# Changing a minibinder against Cu-Zn superoxide dismutase

The target is superoxide dismutase [Cu-Zn] from Falsiroseomonas bella.

Target sequence: MRKAFGLAFLLSLPLAAGTQAQAGLQPQLPEGTPQAQGSFIDPKGERIGSAHLADTPNGVLITVELRNLPPGVHAFHVHETGRCEADGGFRSAGGHYAPRGHQHGYLVQGGAHAGDMPNQQVGEDGMLRAQVMNDKVTLRPGEASLLDRDGSAIVLHAQADDHRSQPAGDAGGRIACAVIERRG

Starting minibinder: YYYNYKNYRMIKAMRRIAYERAGDPDSPLGQFLRELEAGDADDPELRARLIRKYGRYFRPYRKEL

Co-folded model of the target and the binder:
Amino acid sequence: MRKAFGLAFLLSLPLAAGTQAQAGLQPQLPEGTPQAQGSFIDPKGERIGSAHLADTPNGVLITVELRNLPPGVHAFHVHETGRCEADGGFRSAGGHYAPRGHQHGYLVQGGAHAGDMPNQQVGEDGMLRAQVMNDKVTLRPGEASLLDRDGSAIVLHAQADDHRSQPAGDAGGRIACAVIERRG
Amino acid sequence: YYYNYKNYRMIKAMRRIAYERAGDPDSPLGQFLRELEAGDADDPELRARLIRKYGRYFRPYRKEL
Repeated sequence: MRKAFGLAFLLSLPLAAGTQAQAGLQPQLPEGTPQAQGSFIDPKGERIGSAHLADTPNGVLITVELRNLPPGVHAFHVHETGRCEADGGFRSAGGHYAPRGHQHGYLVQGGAHAGDMPNQQVGEDGMLRAQVMNDKVTLRPGEASLLDRDGSAIVLHAQADDHRSQPAGDAGGRIACAVIERRG
Repeated sequence: YYYNYKNYRMIKAMRRIAYERAGDPDSPLGQFLRELEAGDADDPELRARLIRKYGRYFRPYRKEL
């Protein structure tokens, strides 16, 4: 049975001593803002980072921090199933989250999937720190919910998404996966 | 590639049910998962083929689809 992780960084003291939370999120979200979190694991099953998600009036703000990644440009997607089984190369997460259909990619008429997001860049230190706004999904109930019956996952790929190749942007294997879980 | 929304939703439900119900990996539901995960999960032709091949084994769970 897999355990849900991601609480140690969220329990930091709220003191204004200039210490920032691990996820970089400021704690003063409007009361009742839906939130979610995830713990990234690599293909060996080792924890390498975290995600925080907040359902803002303008979309879901996704904040991620990962380490031990190969430098370069990596595809970054929401996948349709909340399962991150490293033994199977994270194929357990399924394909890109596409509750309203569409073809893959920003560069294709009839794209993109709701789970398609911009590529992420990793520097020579192996670190990724990023914020991405996804206004095609929600943490509230509904058709595009990331917290639906199947759950969802955030996946980083070995290669860049070319934003047009069908069905998934020719992004290569999956090098990190985080199950999206309600926070709270 | 042609996107078939019905097949997308059906495969999502079948995957969920198979993970929940397939205790034996050699059962039809377990075989479905292995074939699905051996292929490209974003491929519409794979989805259509697996629905045709395995759909009958999900009849007992049709209220959960």

All structures and shifts in binding described here are computational predictions, and none has been checked by experiment.

## Helix 1 and the contacts around it

The starting design serves as the reference, against which a variant is compared. The first change is R15M, in the binder's helix 1, where arginine forms a salt bridge with target E80 and a hydrogen bond with target T81. The modelled interaction gets weaker. The variant cannot be placed reliably on the target, probably because methionine offers length without the charge or hydrogen-bond donors those partners need.

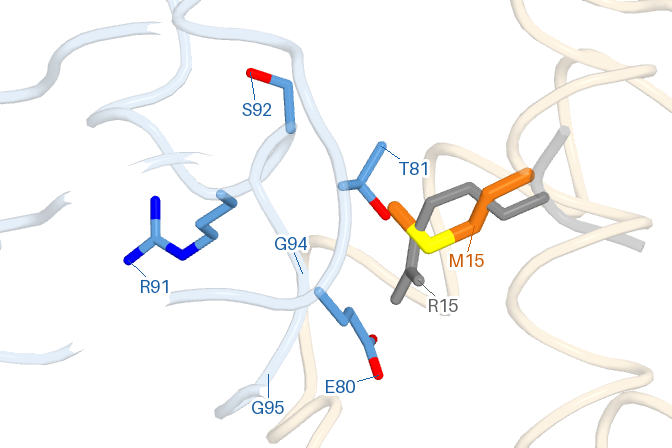
R15M near target E80 and T81, with the old side chain in gray, the new one in orange and target residues in blue. The close-ups each come from a single predicted structure, whose polar contacts are dashed; the text goes by what most predictions agree on, which may be fewer bonds.

The next variant combines Y3N and E37Q. Binder Y3, in the N-terminal loop, hydrogen-bonds to the backbone of target A98 and rests on G101, while E37, in helix 2, lies against target R91 and bonds to it through the backbone. The modelled interface deteriorates sharply. No dependable binding mode emerges, and the loss of the ring, the charge or both could be responsible.

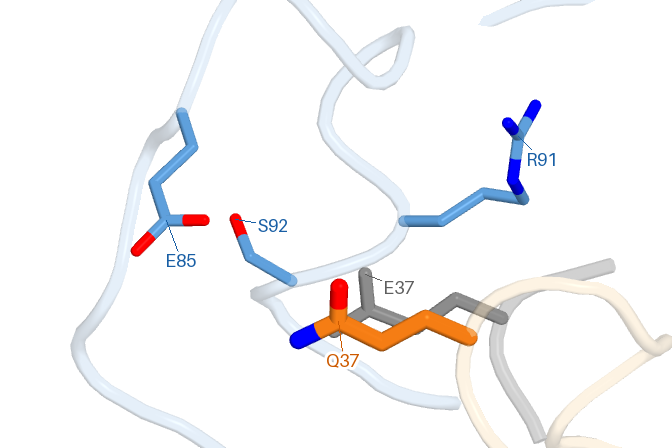
E37Q beside target E85, R91 and S92.

E37Q now appears with E64W, which replaces a C-terminal glutamate that only grazes target R149. This pair is predicted to destabilize the complex. Q37 keeps the backbone bond to R91, and W64 remains at the fringe. Removing acids near two target arginines may cost attraction, but the effects cannot be separated.

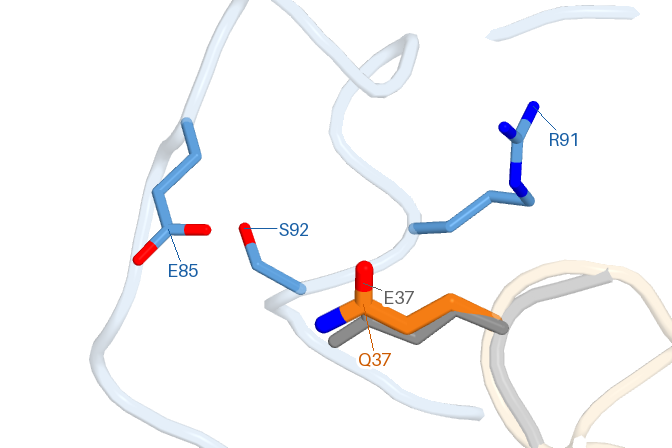
E37Q with target R91 and nearby E85 and S92.

D42F changes a binder loop residue that touches target G95, H96, P167 and A168 and hydrogen-bonds to the H96 backbone. The modelled interaction gets weaker. Phenylalanine reaches target H113 but gives up the hydrogen bond, and binder R15 loses its salt bridge with target E80. Added hydrophobic surface seems a poor exchange for these polar contacts.

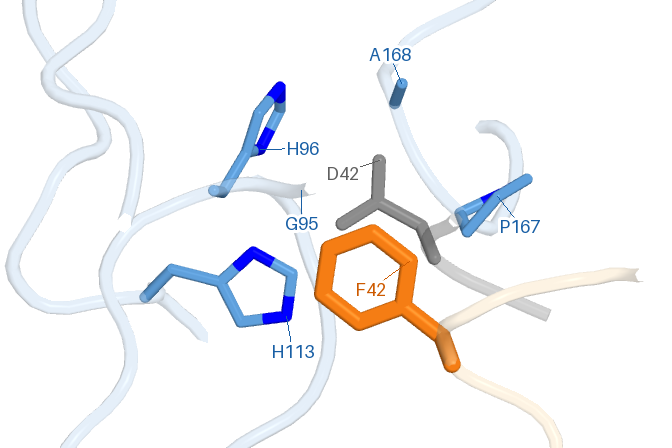
D42F among target G95, H96, H113, P167 and A168.

R16D and D40G come together. Binder R16, in helix 1, forms a salt bridge with target D150 and lies against R149 despite their like charges; loop residue D40 brushes target P167. The pair is predicted to destabilize the complex severely. Its placement is uncertain. An acid facing D150 is a plausible cause, although glycine may also loosen the loop.

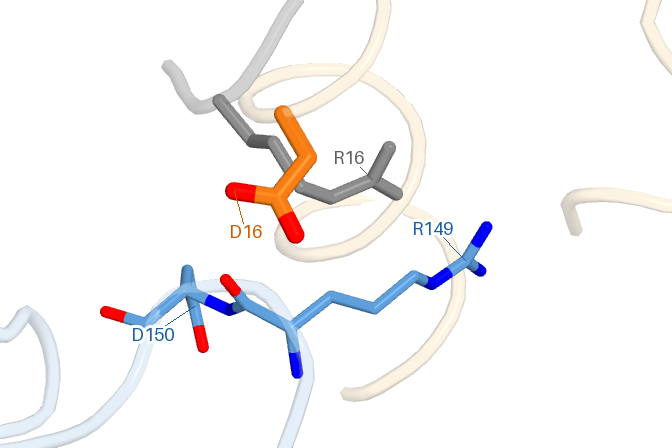
R16D next to target R149 and D150.

Y19F removes the hydroxyl from a helix 1 tyrosine that rests against target R83 and S92. The modelled interface deteriorates, and no trustworthy arrangement is found. The hydroxyl may suit these polar surroundings, though the reference shows no hydrogen bond that would explain its value.

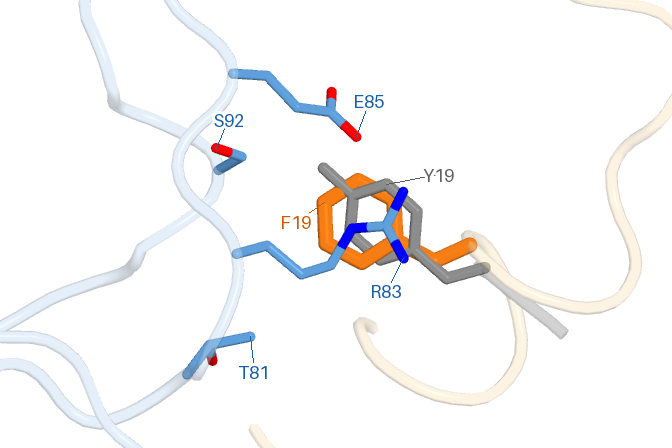
Y19F near target T81, R83, E85 and S92.

## The acidic patch and the binder's ends

K12R changes a helix 1 lysine that forms salt bridges with target D148 and D150 and hydrogen-bonds to the E80 backbone. The modelled interaction gets stronger. Arginine keeps the D148 bridge and the E80 bond, and although the D150 bridge drops out, it adds a bond to the target's G151 backbone and contact with Y97. Its broad guanidinium group can probably engage more partners at once than lysine's amine. This variant becomes the reference.

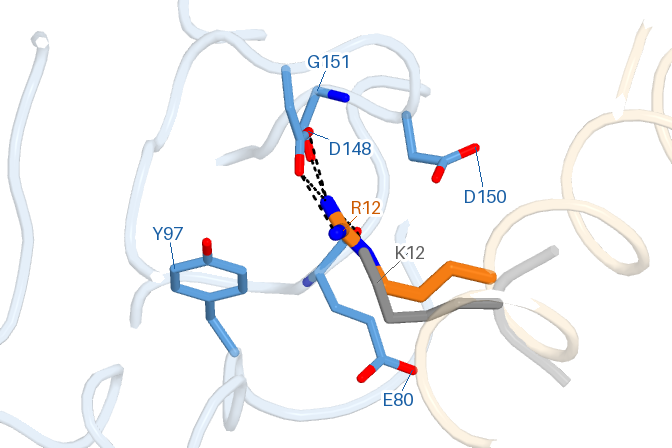
K12R among target E80, Y97, D148, D150 and G151.

Y2N and K63H alter opposite ends of the binder. Y2 has no lasting contact with the target, and K63 bonds to target R149 through the backbone. Together they are predicted to stabilize the complex. N2 stays free, H63 retains the bond, and binder R9 gains a salt bridge with target D148. Neither changed residue gains a contact, so the benefit may be indirect and cannot be assigned to either. Both are carried into the new reference.

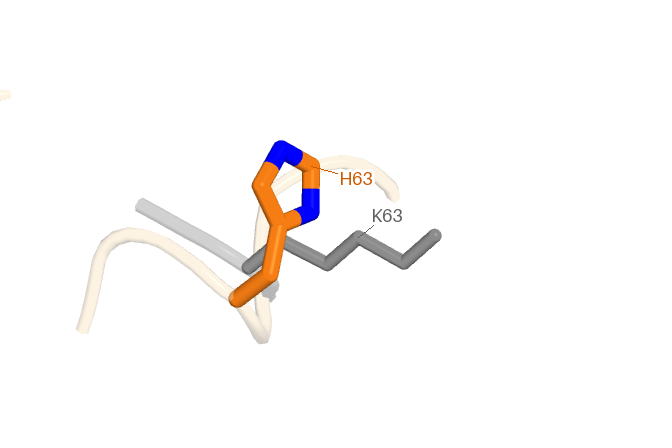
K63H, with no target residue close enough to be drawn.

A13E and R16H both lie in helix 1, where A13 just reaches target D150 and R16 forms a salt bridge with it. The modelled interface deteriorates greatly. The binder has no well-defined position. Adding an acid while replacing arginine with a mostly neutral histidine probably makes this face less suited to D150, though each change's share is unknown.

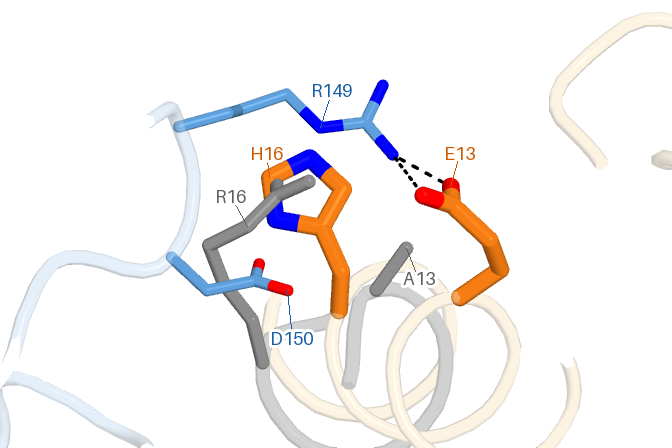
R16H and A13E near target R149 and D150.

R12K restores lysine where the binder's arginine bonds to the backbones of target E80 and G151 and pairs with D148. The modelled interaction gets much weaker. Lysine forms salt bridges with both D148 and D150 but makes neither backbone bond, and several contacts elsewhere shift. Positive charge alone therefore seems insufficient here, and arginine's hydrogen-bonding geometry likely matters.

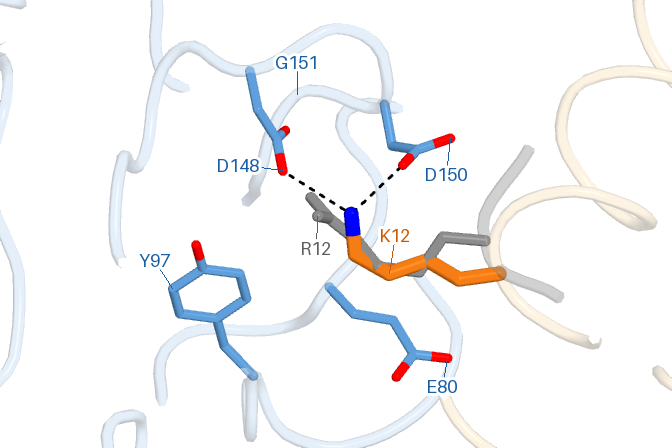
R12K with target E80, Y97, D148, D150 and G151.

H63R changes the binder residue whose contact with target R149 is a backbone hydrogen bond. The modelled interface is essentially unchanged. Arginine preserves that bond, consistent with a contact that depends little on the side chain. The reference keeps H63.

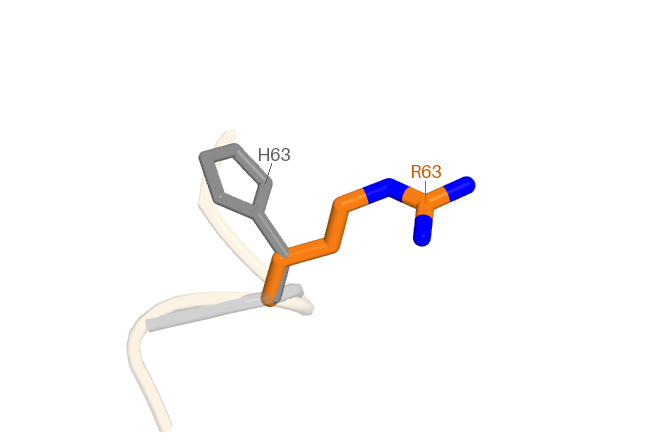
H63R, shown without target residues because none is near enough.

## The tyrosines and their surroundings

Y8D replaces a helix 1 tyrosine that lies against target E80, A98 and P99 and hydrogen-bonds to E80 and the A98 backbone. The change is predicted to destabilize the complex strongly. The variant finds no reliable fit. Aspartate is probably too short to cover this surface, and it would bring a negative charge toward E80.

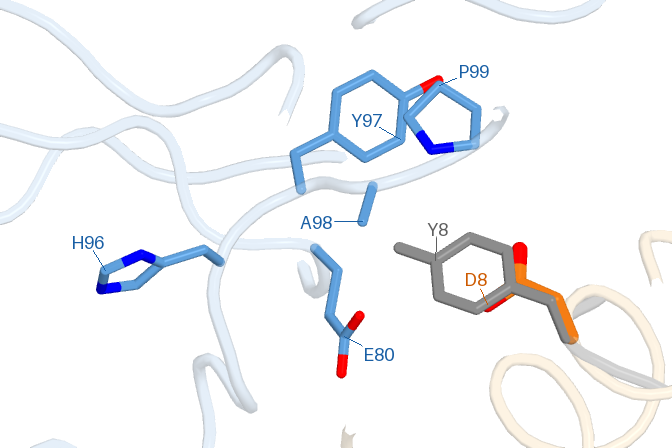
Y8D laid onto the earlier design's pose, near target E80, H96, Y97, A98 and P99.

E37A is paired with E64K. In the current reference, binder E37 forms a salt bridge with target R91, while E64 hardly reaches target R149. The modelled interaction gets far weaker. A37 is left with only a glancing contact, and K64 makes a backbone bond to R149. The lost R91 bridge is a likely contributor, but the accompanying charge reversal prevents a firm attribution.

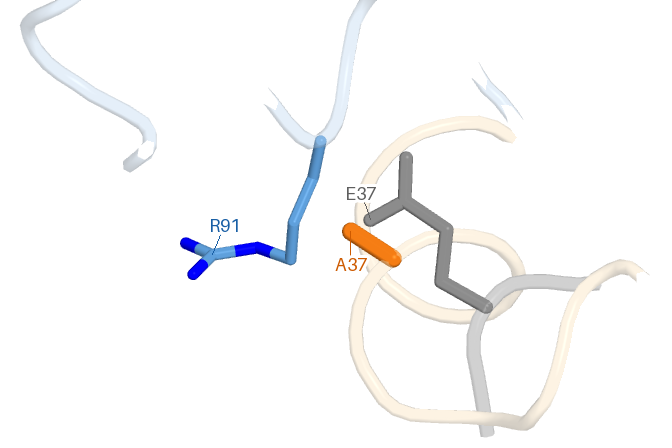
E37A opposite target R91.

Y19R puts arginine in place of the binder's ring beside target R83 and S92. The modelled interface deteriorates markedly. R19 bonds to the S92 backbone but brings its positive charge close to R83, and the binder shifts on the target. Repulsion may compound the loss of the flat ring.

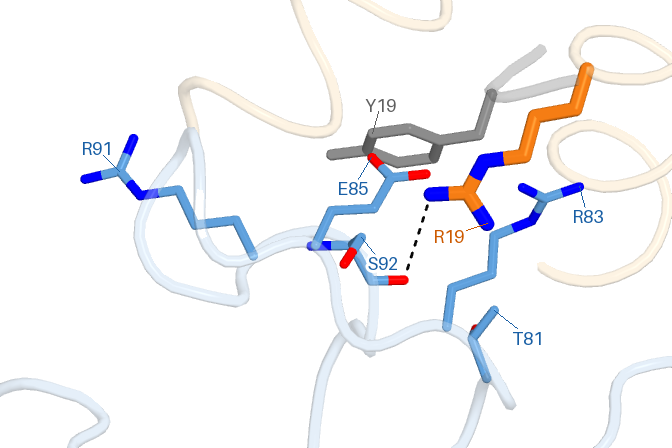
Y19R near target R83, E85, R91 and S92.

Y19L tries a branched hydrophobic side chain against the same target residues, R83 and S92. The modelled interaction gets much weaker. Leucine still touches both, so the local contacts do not explain the loss. It may match this polar surface less well than a ring bearing a hydroxyl.

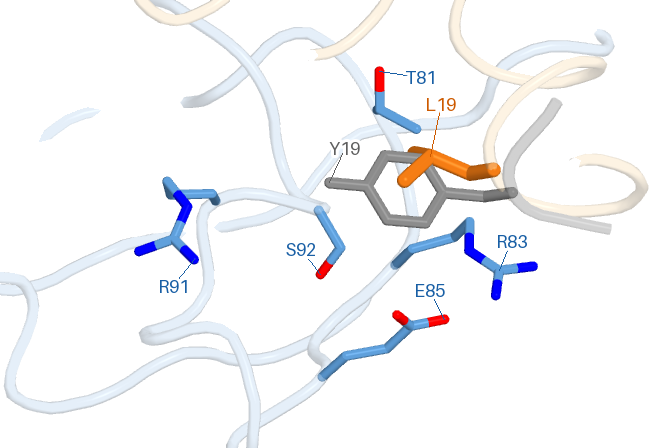
Y19L beside target R83 and S92, with T81, E85 and R91 nearby.

R16Q, made alone, replaces the binder arginine that lies against target R149 and pairs with D150. It is predicted to destabilize the complex substantially. As with both earlier variants at this position, the binding mode is unresolved. All three remove the positive charge, suggesting that the D150 salt bridge outweighs any repulsion from R149.

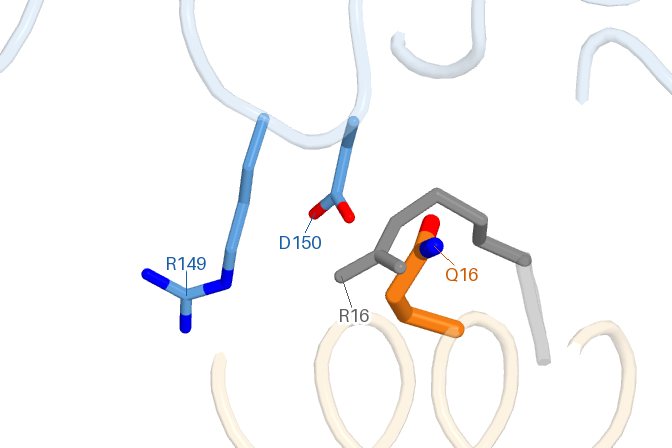
R16Q facing target R149 and D150.

Y5A trims a helix 1 tyrosine whose only steady partner in the reference is target E143. The modelled interface improves. Alanine makes no lasting target contact, and the salt bridge from binder R9 to target D148 disappears, so neither contact appears essential. The contacts do not account for the gain; alanine may favor the helix or ease crowding at the edge. This variant becomes the reference.

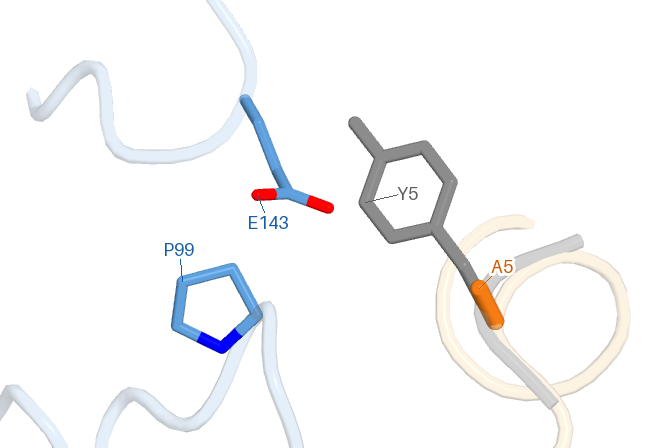
Y5A near target P99 and E143.

Y19H offers a smaller polar ring where the binder's tyrosine now touches target R83, E85 and S92. The modelled interaction gets weaker. Of these partners histidine retains only R83, suggesting that it cannot span the patch. Every replacement tried here is predicted to fall short of tyrosine, with the two aromatic ones costing less against their respective references.

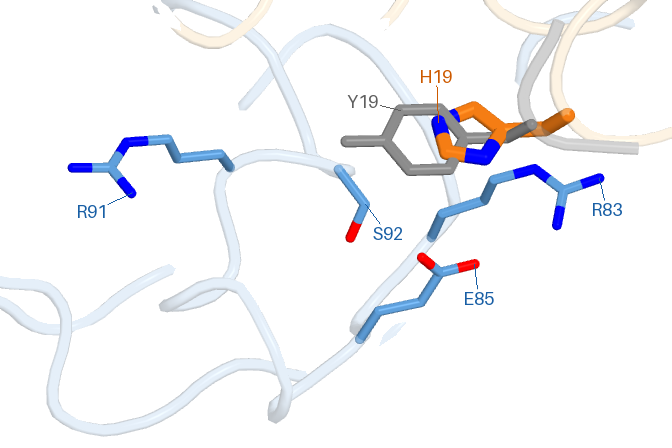
Y19H with target R83, E85, R91 and S92.

## What the target asks of a binder

The best design overall carries Y2N, Y5A, K12R and K63H. Its modelled interaction is far stronger than that of the starting design, and its interface is predicted with confidence.

Final minibinder: YNYNAKNYRMIRAMRRIAYERAGDPDSPLGQFLRELEAGDADDPELRARLIRKYGRYFRPYRHEL

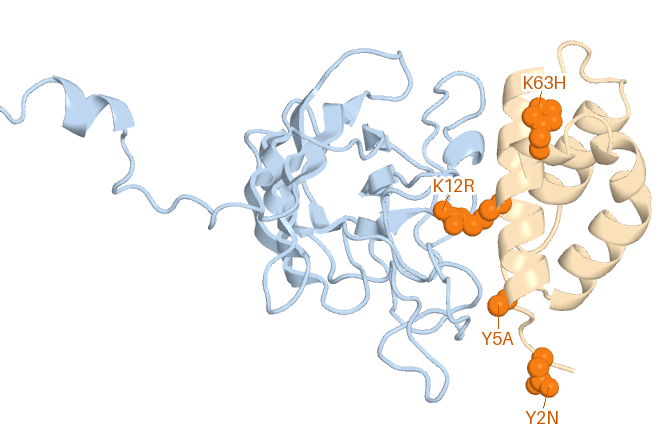
The final complex, with the target in pale blue, the binder in pale orange and side chains that differ from the start as orange spheres.

The predictions favor a positively charged face on helix 1 against the target's acidic residues. Binder R12 bonds to the backbones of target E80 and G151 and, in the final model, pairs with both D148 and D150. Binder R15 engages target E80 and T81, and R16 pairs with target D150. Arginine is preferred at all three positions, and even lysine falls short at 12.

Tyrosines are favored on either side of this cluster, with binder Y8 against target E80, A98 and P99, and Y19 across target R83, E85 and S92. Further out, a small polar residue suits binder position 42, where aspartate bonds to target H113. Binder E37 opposite target R91 and Y3 along target P99 to G101 also look worth keeping, although they were changed only in pairs. Position 5 does better with alanine than tyrosine, and position 63 accepts histidine or arginine.

The models argue against neutralizing the helix 1 arginines, placing acids near target E80 or D150, replacing binder Y19, and trading the polar contact at binder position 42 for hydrophobic bulk.